# Mutating a nanobody against a bacterial helix-turn-helix regulator

The target is a bacterial helix-turn-helix transcriptional regulator, or possibly one domain of it. Its binding site is largely helical and rich in charged side chains, with a small hydrophobic patch among them. Every structure and binding effect described here is computed rather than measured.

Target sequence: MDKEKLLKKFGEKVKLKRAELKLSQEELAFKCGFDRTYISLVERGLRNTSLSNLSILAEGLNTTISSLTEDL

Starting nanobody: QVQLQESGGGLVQAGGSLRLSCAVSGISVSTADNYWYRQAPGKQRELVAIIFTSGNIEYADSAKGRFTISRDNTKNTVYLQMDNLKPEDTAVYYCNAEEPDSSYWGQGTQVTVSS

A model of the two together, with the target as the first chain:
């Protein structure tokens, strides 16, 4: 598994879900209790998110961990 | 300054095709994620398609199989090819370019599909 490719693909999944909800990075960060920089880094594949932060992201995106990680 | 200008909208009969263009200046389309959204009268704006900086593409369910997003880095332009158009595709279509710290929108182009 190429870690860089995995993290970039995950970041794209987060962007997709955020765009479907019409949320800015700032709005998603606010919903999740993260700062905007963290969201930006995750979306660009530059941050390897923890399982707990993955759960928080899924809630903020109105989805599940299963759906958010599907087909990675 | 960054500007996005949509074109290619118009009136078309159901089953027809249109190609929308989003001409971008002030940034490179290759450094941004590029989106198409649409907004029908009385409805909320909805996502249609994304092309990421990686070149990966995602479509909304309503667009899958009928619409194709692409970009031309040489012309600094993003396209939306729309085939087999239906009256429910009638909307103002907006392009959007998102960089890490900035988001830019066009003013929209009207697409009207008659039955």
């Amino acid at each position: 598994m190429d870690k860089e490719k995995l993290l970039k693909k995950f970041g794209e999944k987060v962007k997709l879900k955020r765009a479907e909800l019409k949320l800015s990075q700032e709005e998603l960060a606010f919903k999740c209790g993260f700062d905007r920089t963290y969201i930006s880094l995750v979306e660009r594949g530059l941050r390897n998110t923890s399982l707990s932060n993955l759960s928080i992201l899924a809630e903020g995106l109105n989805t599940t961990i299963s759906s958010l990680t599907e087909d990675l | 300054q960054v500007q996005l200008q949509e074109s290619g909208g118009g009136l078309v009969q159901a089953g027809g095709s249109l190609r929308l263009s989003c001409a971008v200046s002030g940034i490179s389309v290759s450094t941004a994620d590029n989106y198409w959204y649409r907004q029908a009268p009385g409805k909320q704006r909805e996502l249609v398609a994304i092309i990421f900086t990686s070149g990966n593409i995602e479509y909304a369910d309503s667009a899958k199989g009928r619409f194709t997003i692409s970009r031309d880095n040489t012309k600094n332009t993003v396209y939306l090819q729309m085939d087999n158009l239906k009256p429910e595709d009638t909307a103002v279509y907006y392009c959007n370019a998102e960089e890490p710290d900035s988001s830019y929108w066009g003013q929209g182009t009207q697409v009207t599909v008659s039955s």

Residues are numbered sequentially along each chain, without an antibody numbering scheme. At the start, the nanobody's CDR1 and CDR2 lie against the target helix carrying Glu12, Lys15, Leu16 and Ala19, while CDR3 reaches Arg18, Arg36 and Arg44. Each mutant is compared with its parent, the best design so far.

## Glu58Ser

Glu58Ser in CDR2 underperforms in silico. Glu58 packs against the target's Leu16, and the mutant has no reliable pose. Serine may be too short to cover that leucine.

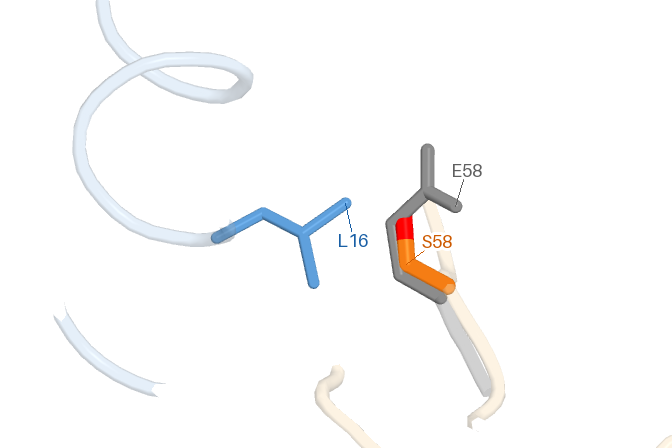
Glu58Ser beside target Leu16, with the old side chain gray, the new one orange and target residues blue. The close-ups each come from a single predicted structure, whose polar contacts are dashed; the description keeps to bonds found in a majority of the models.

## Phe52Tyr and Pro100Glu

Together, Phe52Tyr in CDR2 and Pro100Glu in CDR3 are predicted to be neutral. Tyr52 keeps the ring's packing on the target's Glu12 and Lys15 and adds a hydrogen bond to the Glu12 backbone. Glu100 still rests on target Arg44 but loses proline's backbone hydrogen bond to Arg36. Gains and losses may cancel.

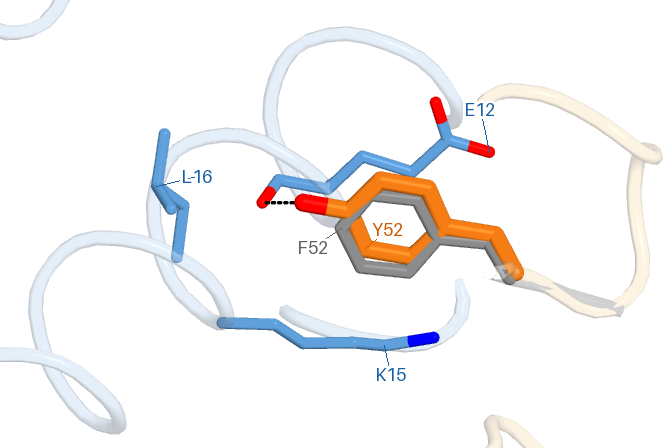
Phe52Tyr with target Glu12, Lys15 and Leu16.

## Asp101Ser and Ser102Thr

With Asp101Ser and Ser102Thr in CDR3, the modelled interface deteriorates. No dependable pose emerges. Asp101 forms a salt bridge with the target's Arg36, whereas Ser102 has no steady contact, so the lost bridge is the likelier cause.

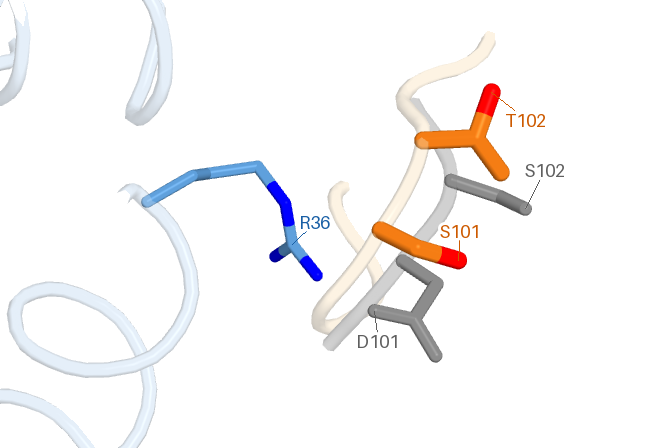
Asp101Ser and Ser102Thr near target Arg36.

## Phe52Asn and Pro100Leu

The mutant carrying Phe52Asn and Pro100Leu comes out far behind in the prediction. It cannot be placed confidently on the target. Asparagine lacks the broad ring that covers the target's Glu12 and Lys15, and leucine may loosen a loop that proline restrains. Either could contribute.

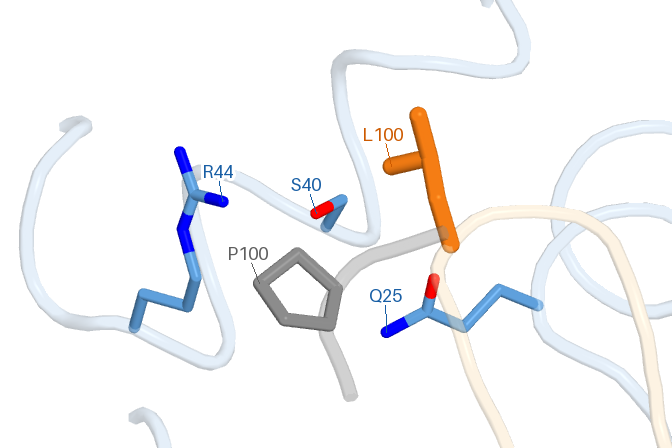
Pro100Leu with target Gln25, Ser40 and Arg44.

## Tyr35Gly

Tyr35Gly in CDR1 is predicted to be strongly deleterious. Tyr35 packs on the target's Ala19, and with glycine the pose becomes uncertain. Removing the side chain probably leaves a gap over this small hydrophobic residue.

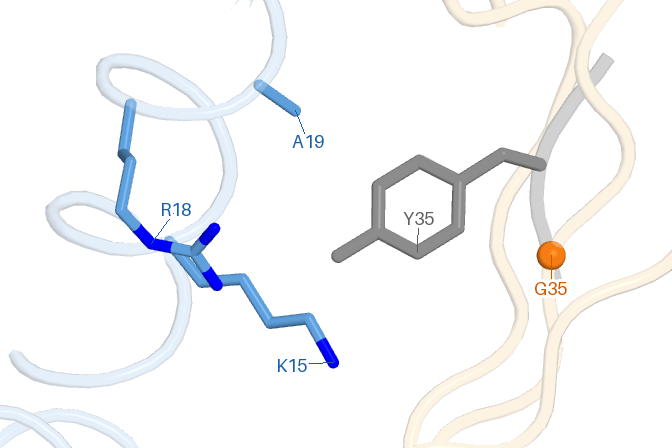
Tyr35Gly with target Lys15, Arg18 and Ala19.

## Thr53Asp and Pro100Arg

Combining Thr53Asp in CDR2 with Pro100Arg improves the modelled interface. Thr53 has no steady contact, but Asp53 forms a salt bridge with the target's Lys8, despite sitting near the like-charged Glu12. Arg100 gives up the backbone bond to target Arg36 and lies near Arg44, another like charge. The nanobody's Asp101 also gains a hydrogen bond to target Ser40.

The new salt bridge is a plausible source of the gain, though the mutations are not separated here. Both carry forward.

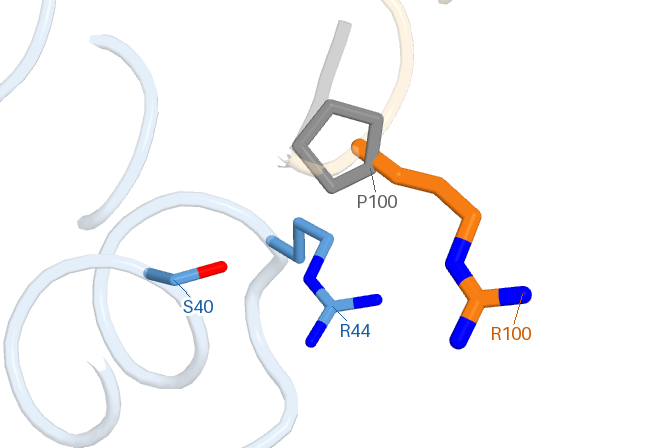
Pro100Arg with target Ser40 and Arg44.

## Asp33Leu

Asp33Leu in CDR1 underperforms badly in silico. Asp33 both packs against the target's Lys15 and pairs with its charge. Leucine cannot make that salt bridge, which may be why the mutant finds no convincing pose.

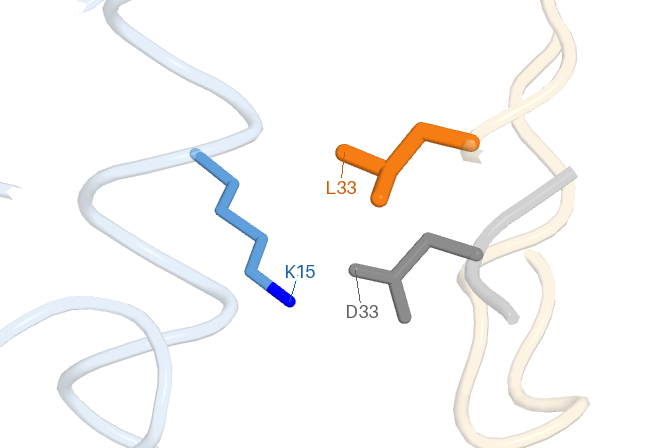
Asp33Leu beside target Lys15.

## Ser54Gly and Arg100Lys

Ser54Gly in CDR2, paired with Arg100Lys, comes out behind in the prediction. Glycine removes the hydrogen bond from Ser54 to the target's Glu12. Lys100 no longer sits close to target Arg44, but makes no steady contact either. The missing hydrogen bond is the simpler explanation.

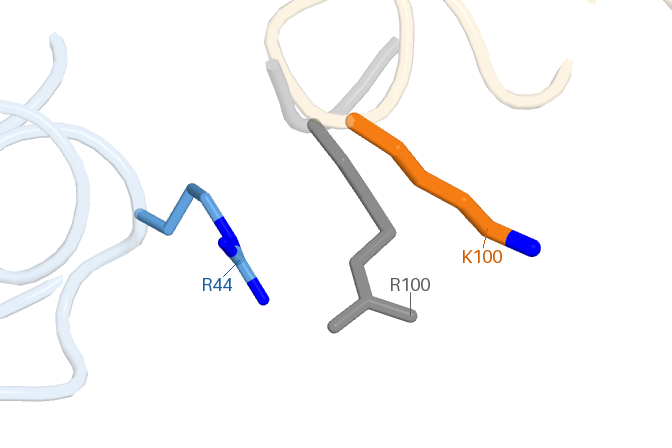
Arg100Lys near target Arg44.

## Phe52Lys

The modelled interface deteriorates sharply with Phe52Lys. The phenyl ring lies on the target's Glu12 and Lys15, and the lysine mutant has no trustworthy pose. Lysine could in principle pair with Glu12, but this spot seems to need a flat packing surface, and Lys15 may repel the added charge.

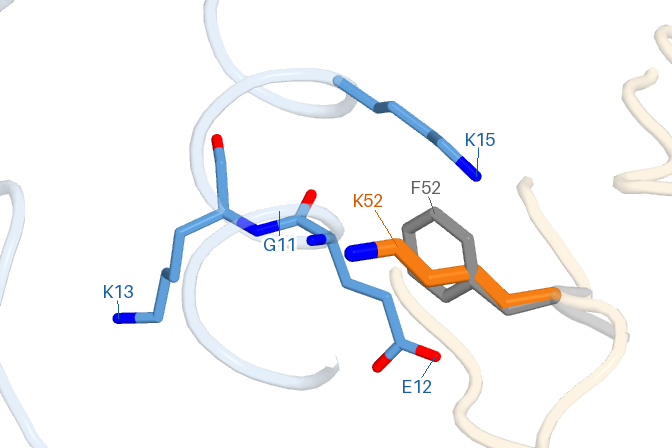
Phe52Lys laid onto the parent's pose, with target Gly11, Glu12, Lys13 and Lys15.

## Asp53Lys

Asp53Lys is predicted to be deleterious. The salt bridge to the target's Lys8 disappears, and Lys53 finds no lasting partner, even with Glu12 nearby. This suggests that the acid earns its place despite its like-charged neighbor.

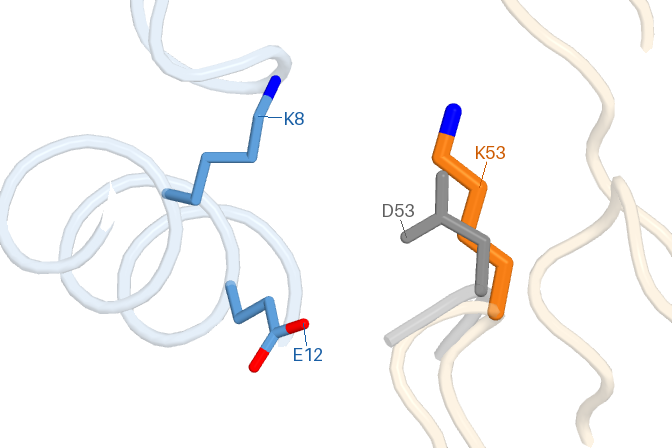
Asp53Lys with target Lys8 and Glu12.

## Asp33Gln and Glu58Tyr

Asp33Gln together with Glu58Tyr underperforms in silico. Gln33 still packs on the target's Lys15, but a hydrogen bond replaces the salt bridge. Tyr58 maintains the packing on target Leu16 and adds a hydrogen bond to Glu20. That addition may not make up for the lost charge pair.

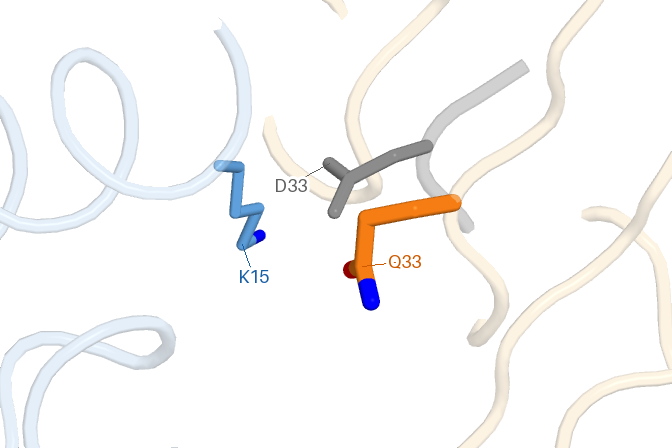
Asp33Gln beside target Lys15.

## Ile57Lys and Asp101Tyr

Ile57Lys in CDR2 and Asp101Tyr together come out ahead in the prediction. Position 57 has no steady target contact before or after. Tyr101 trades aspartate's salt bridge and hydrogen bond for packing on the target's Thr37 and Ser40, plus a backbone hydrogen bond to Arg36. The nanobody's Arg100 gains backbone hydrogen bonds to target Gln25 and Ser40.

CDR3 may be better seated, although an indirect effect of Lys57 remains possible. This mutant becomes the parent.

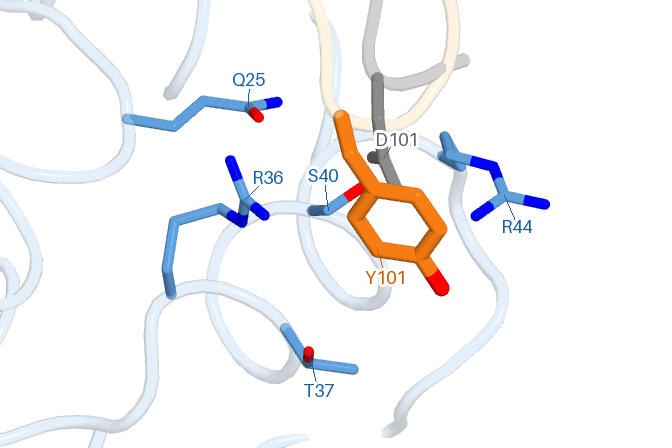
Asp101Tyr with target Gln25, Arg36, Thr37, Ser40 and Arg44.

## Phe52Asn and Tyr101Ser

Phe52Asn with Tyr101Ser is predicted to be highly deleterious. The pose is no longer well defined. One lost ring covered the target's Glu12 and Lys15, the other Thr37 and Ser40, and small polar side chains probably cannot fill these spaces. Their separate costs are unknown.

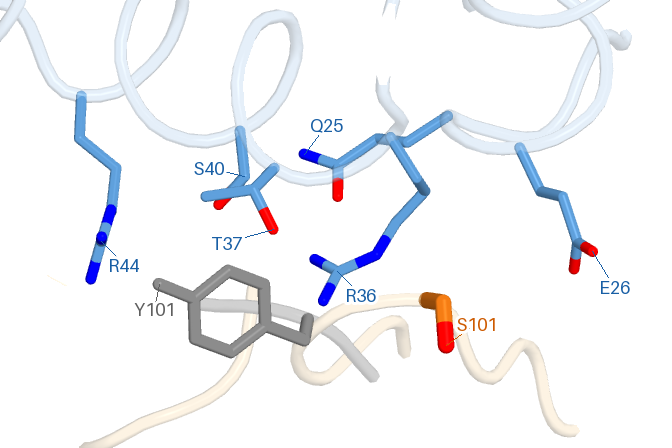
Tyr101Ser with target Gln25, Glu26, Arg36, Thr37, Ser40 and Arg44.

## Tyr35Lys

Tyr35Lys outperforms the parent in silico. Lys35 still packs on the target's Ala19, presumably through its hydrocarbon stem. In the framework, Tyr37 gains a hydrogen bond to the Ala19 backbone and Leu47 now touches target Glu20. Some contacts go: Ile50 with target Leu16, Arg100 with Ser40, and Tyr101 with Thr37.

A slimmer side chain may let the framework settle closer while still covering Ala19, which glycine cannot do. Lys35 is kept.

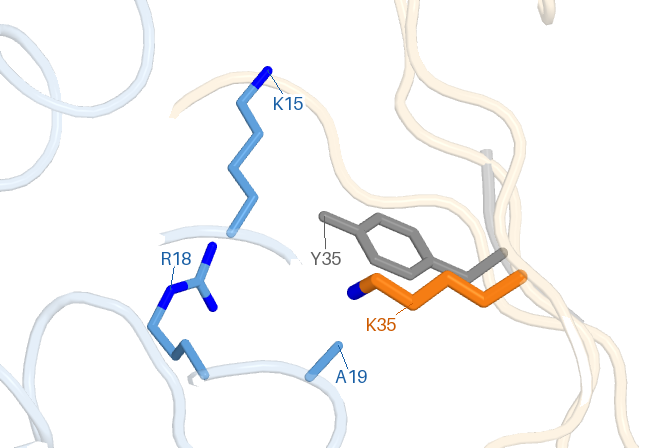
Tyr35Lys with target Lys15, Arg18 and Ala19.

## Tyr101Asp

Restoring aspartate with Tyr101Asp leaves the modelled interface about as good as before. In this parent, Tyr101 packs on the target's Arg36 and Ser40. Asp101 leaves Ser40 but packs on Arg36 and recovers the salt bridge. Charge pairing and broader packing appear interchangeable here, so tyrosine alone may not explain the earlier gain. The parent retains Tyr101.

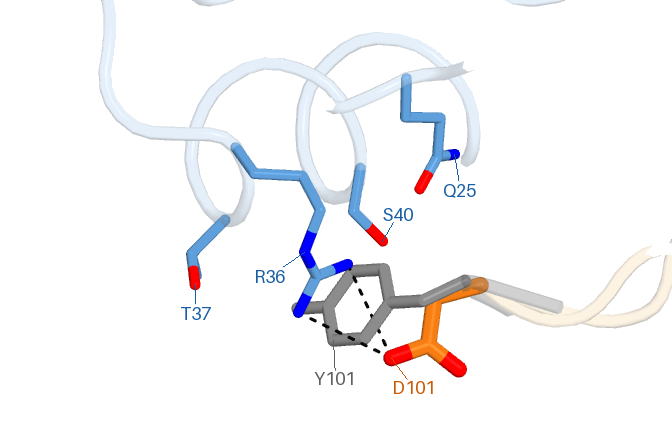
Tyr101Asp with target Gln25, Arg36, Thr37 and Ser40.

## Asp33Leu and Tyr101Asn

Asp33Leu plus Tyr101Asn falls far behind in the prediction. Leu33 packs on the target's Lys15 without a salt bridge, while Asn101 touches Arg36 but not Ser40. Asp33Leu was already costly alone, so it may account for much of the drop.

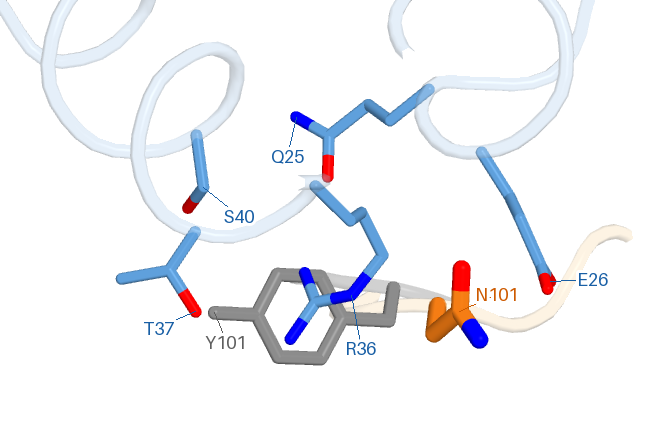
Tyr101Asn with target Gln25, Glu26, Arg36, Thr37 and Ser40.

## Phe52Tyr and Glu58Pro

With Phe52Tyr and Glu58Pro, the modelled interface deteriorates markedly. Tyr52 again keeps its packing and bonds to the backbone of the target's Glu12, and Pro58 still touches Leu16. The nanobody's Ile50 regains target Leu16 as Leu47 loses Glu20. These contacts hardly explain so large a drop. Since Tyr52 appeared in a neutral pair, proline distorting the strand is a reasonable suspicion.

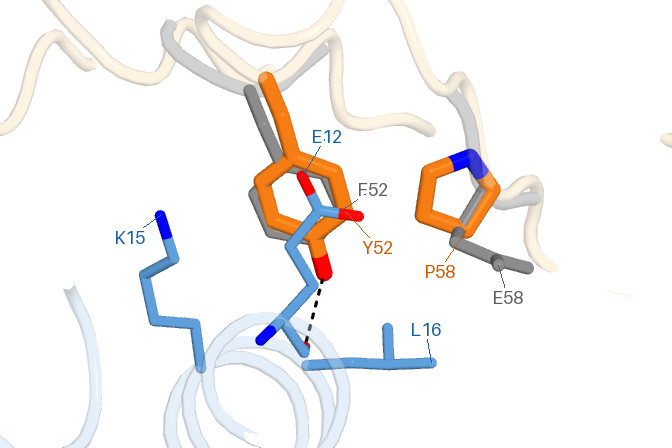
Phe52Tyr and Glu58Pro with target Glu12, Lys15 and Leu16.

## The resulting design

The best design carries Tyr35Lys, Thr53Asp, Ile57Lys, Pro100Arg and Asp101Tyr. It comes out far ahead of the starting nanobody in the prediction, with a confidently modelled interface. In this final model, Asp53 pairs with the target's Lys15 instead of Lys8, and Arg100 has no steady contact.

Final sequence: QVQLQESGGGLVQAGGSLRLSCAVSGISVSTADNKWYRQAPGKQRELVAIIFDSGNKEYADSAKGRFTISRDNTKNTVYLQMDNLKPEDTAVYYCNAEERYSSYWGQGTQVTVSS

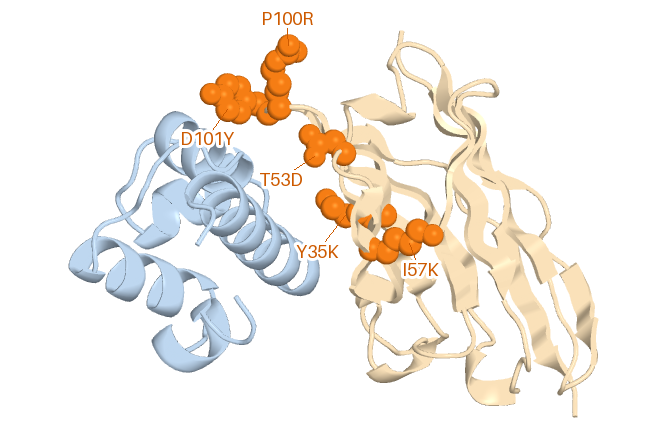
The final complex, with the target pale blue, the nanobody pale orange and the changed side chains as orange spheres.

## What this target wants

The predictions favor a binder built around the target's Glu12 and Lys15. That means an acid at nanobody position 33, an aromatic ring at 52 and probably another acid at 53, with Ser54 and Asn56 donating hydrogen bonds to Glu12.

Further along the helix, the models prefer a long side chain at nanobody position 35 to cover Ala19, with lysine ahead of tyrosine, and Glu58 against Leu16. Framework residues Tyr37, Arg45 and Leu47 extend the contact over the target's Ala19, Glu20 and Lys22. In CDR3, Glu98 pairs with target Arg18, and either tyrosine or aspartate at 101 suits Arg36.

The predictions argue against removing the charge at 33, glycine at 35, lysine at 52 or 53, and serine at 58. On evidence from paired mutations only, they also discourage asparagine at 52, glycine at 54, proline at 58 and small neutral residues at 101.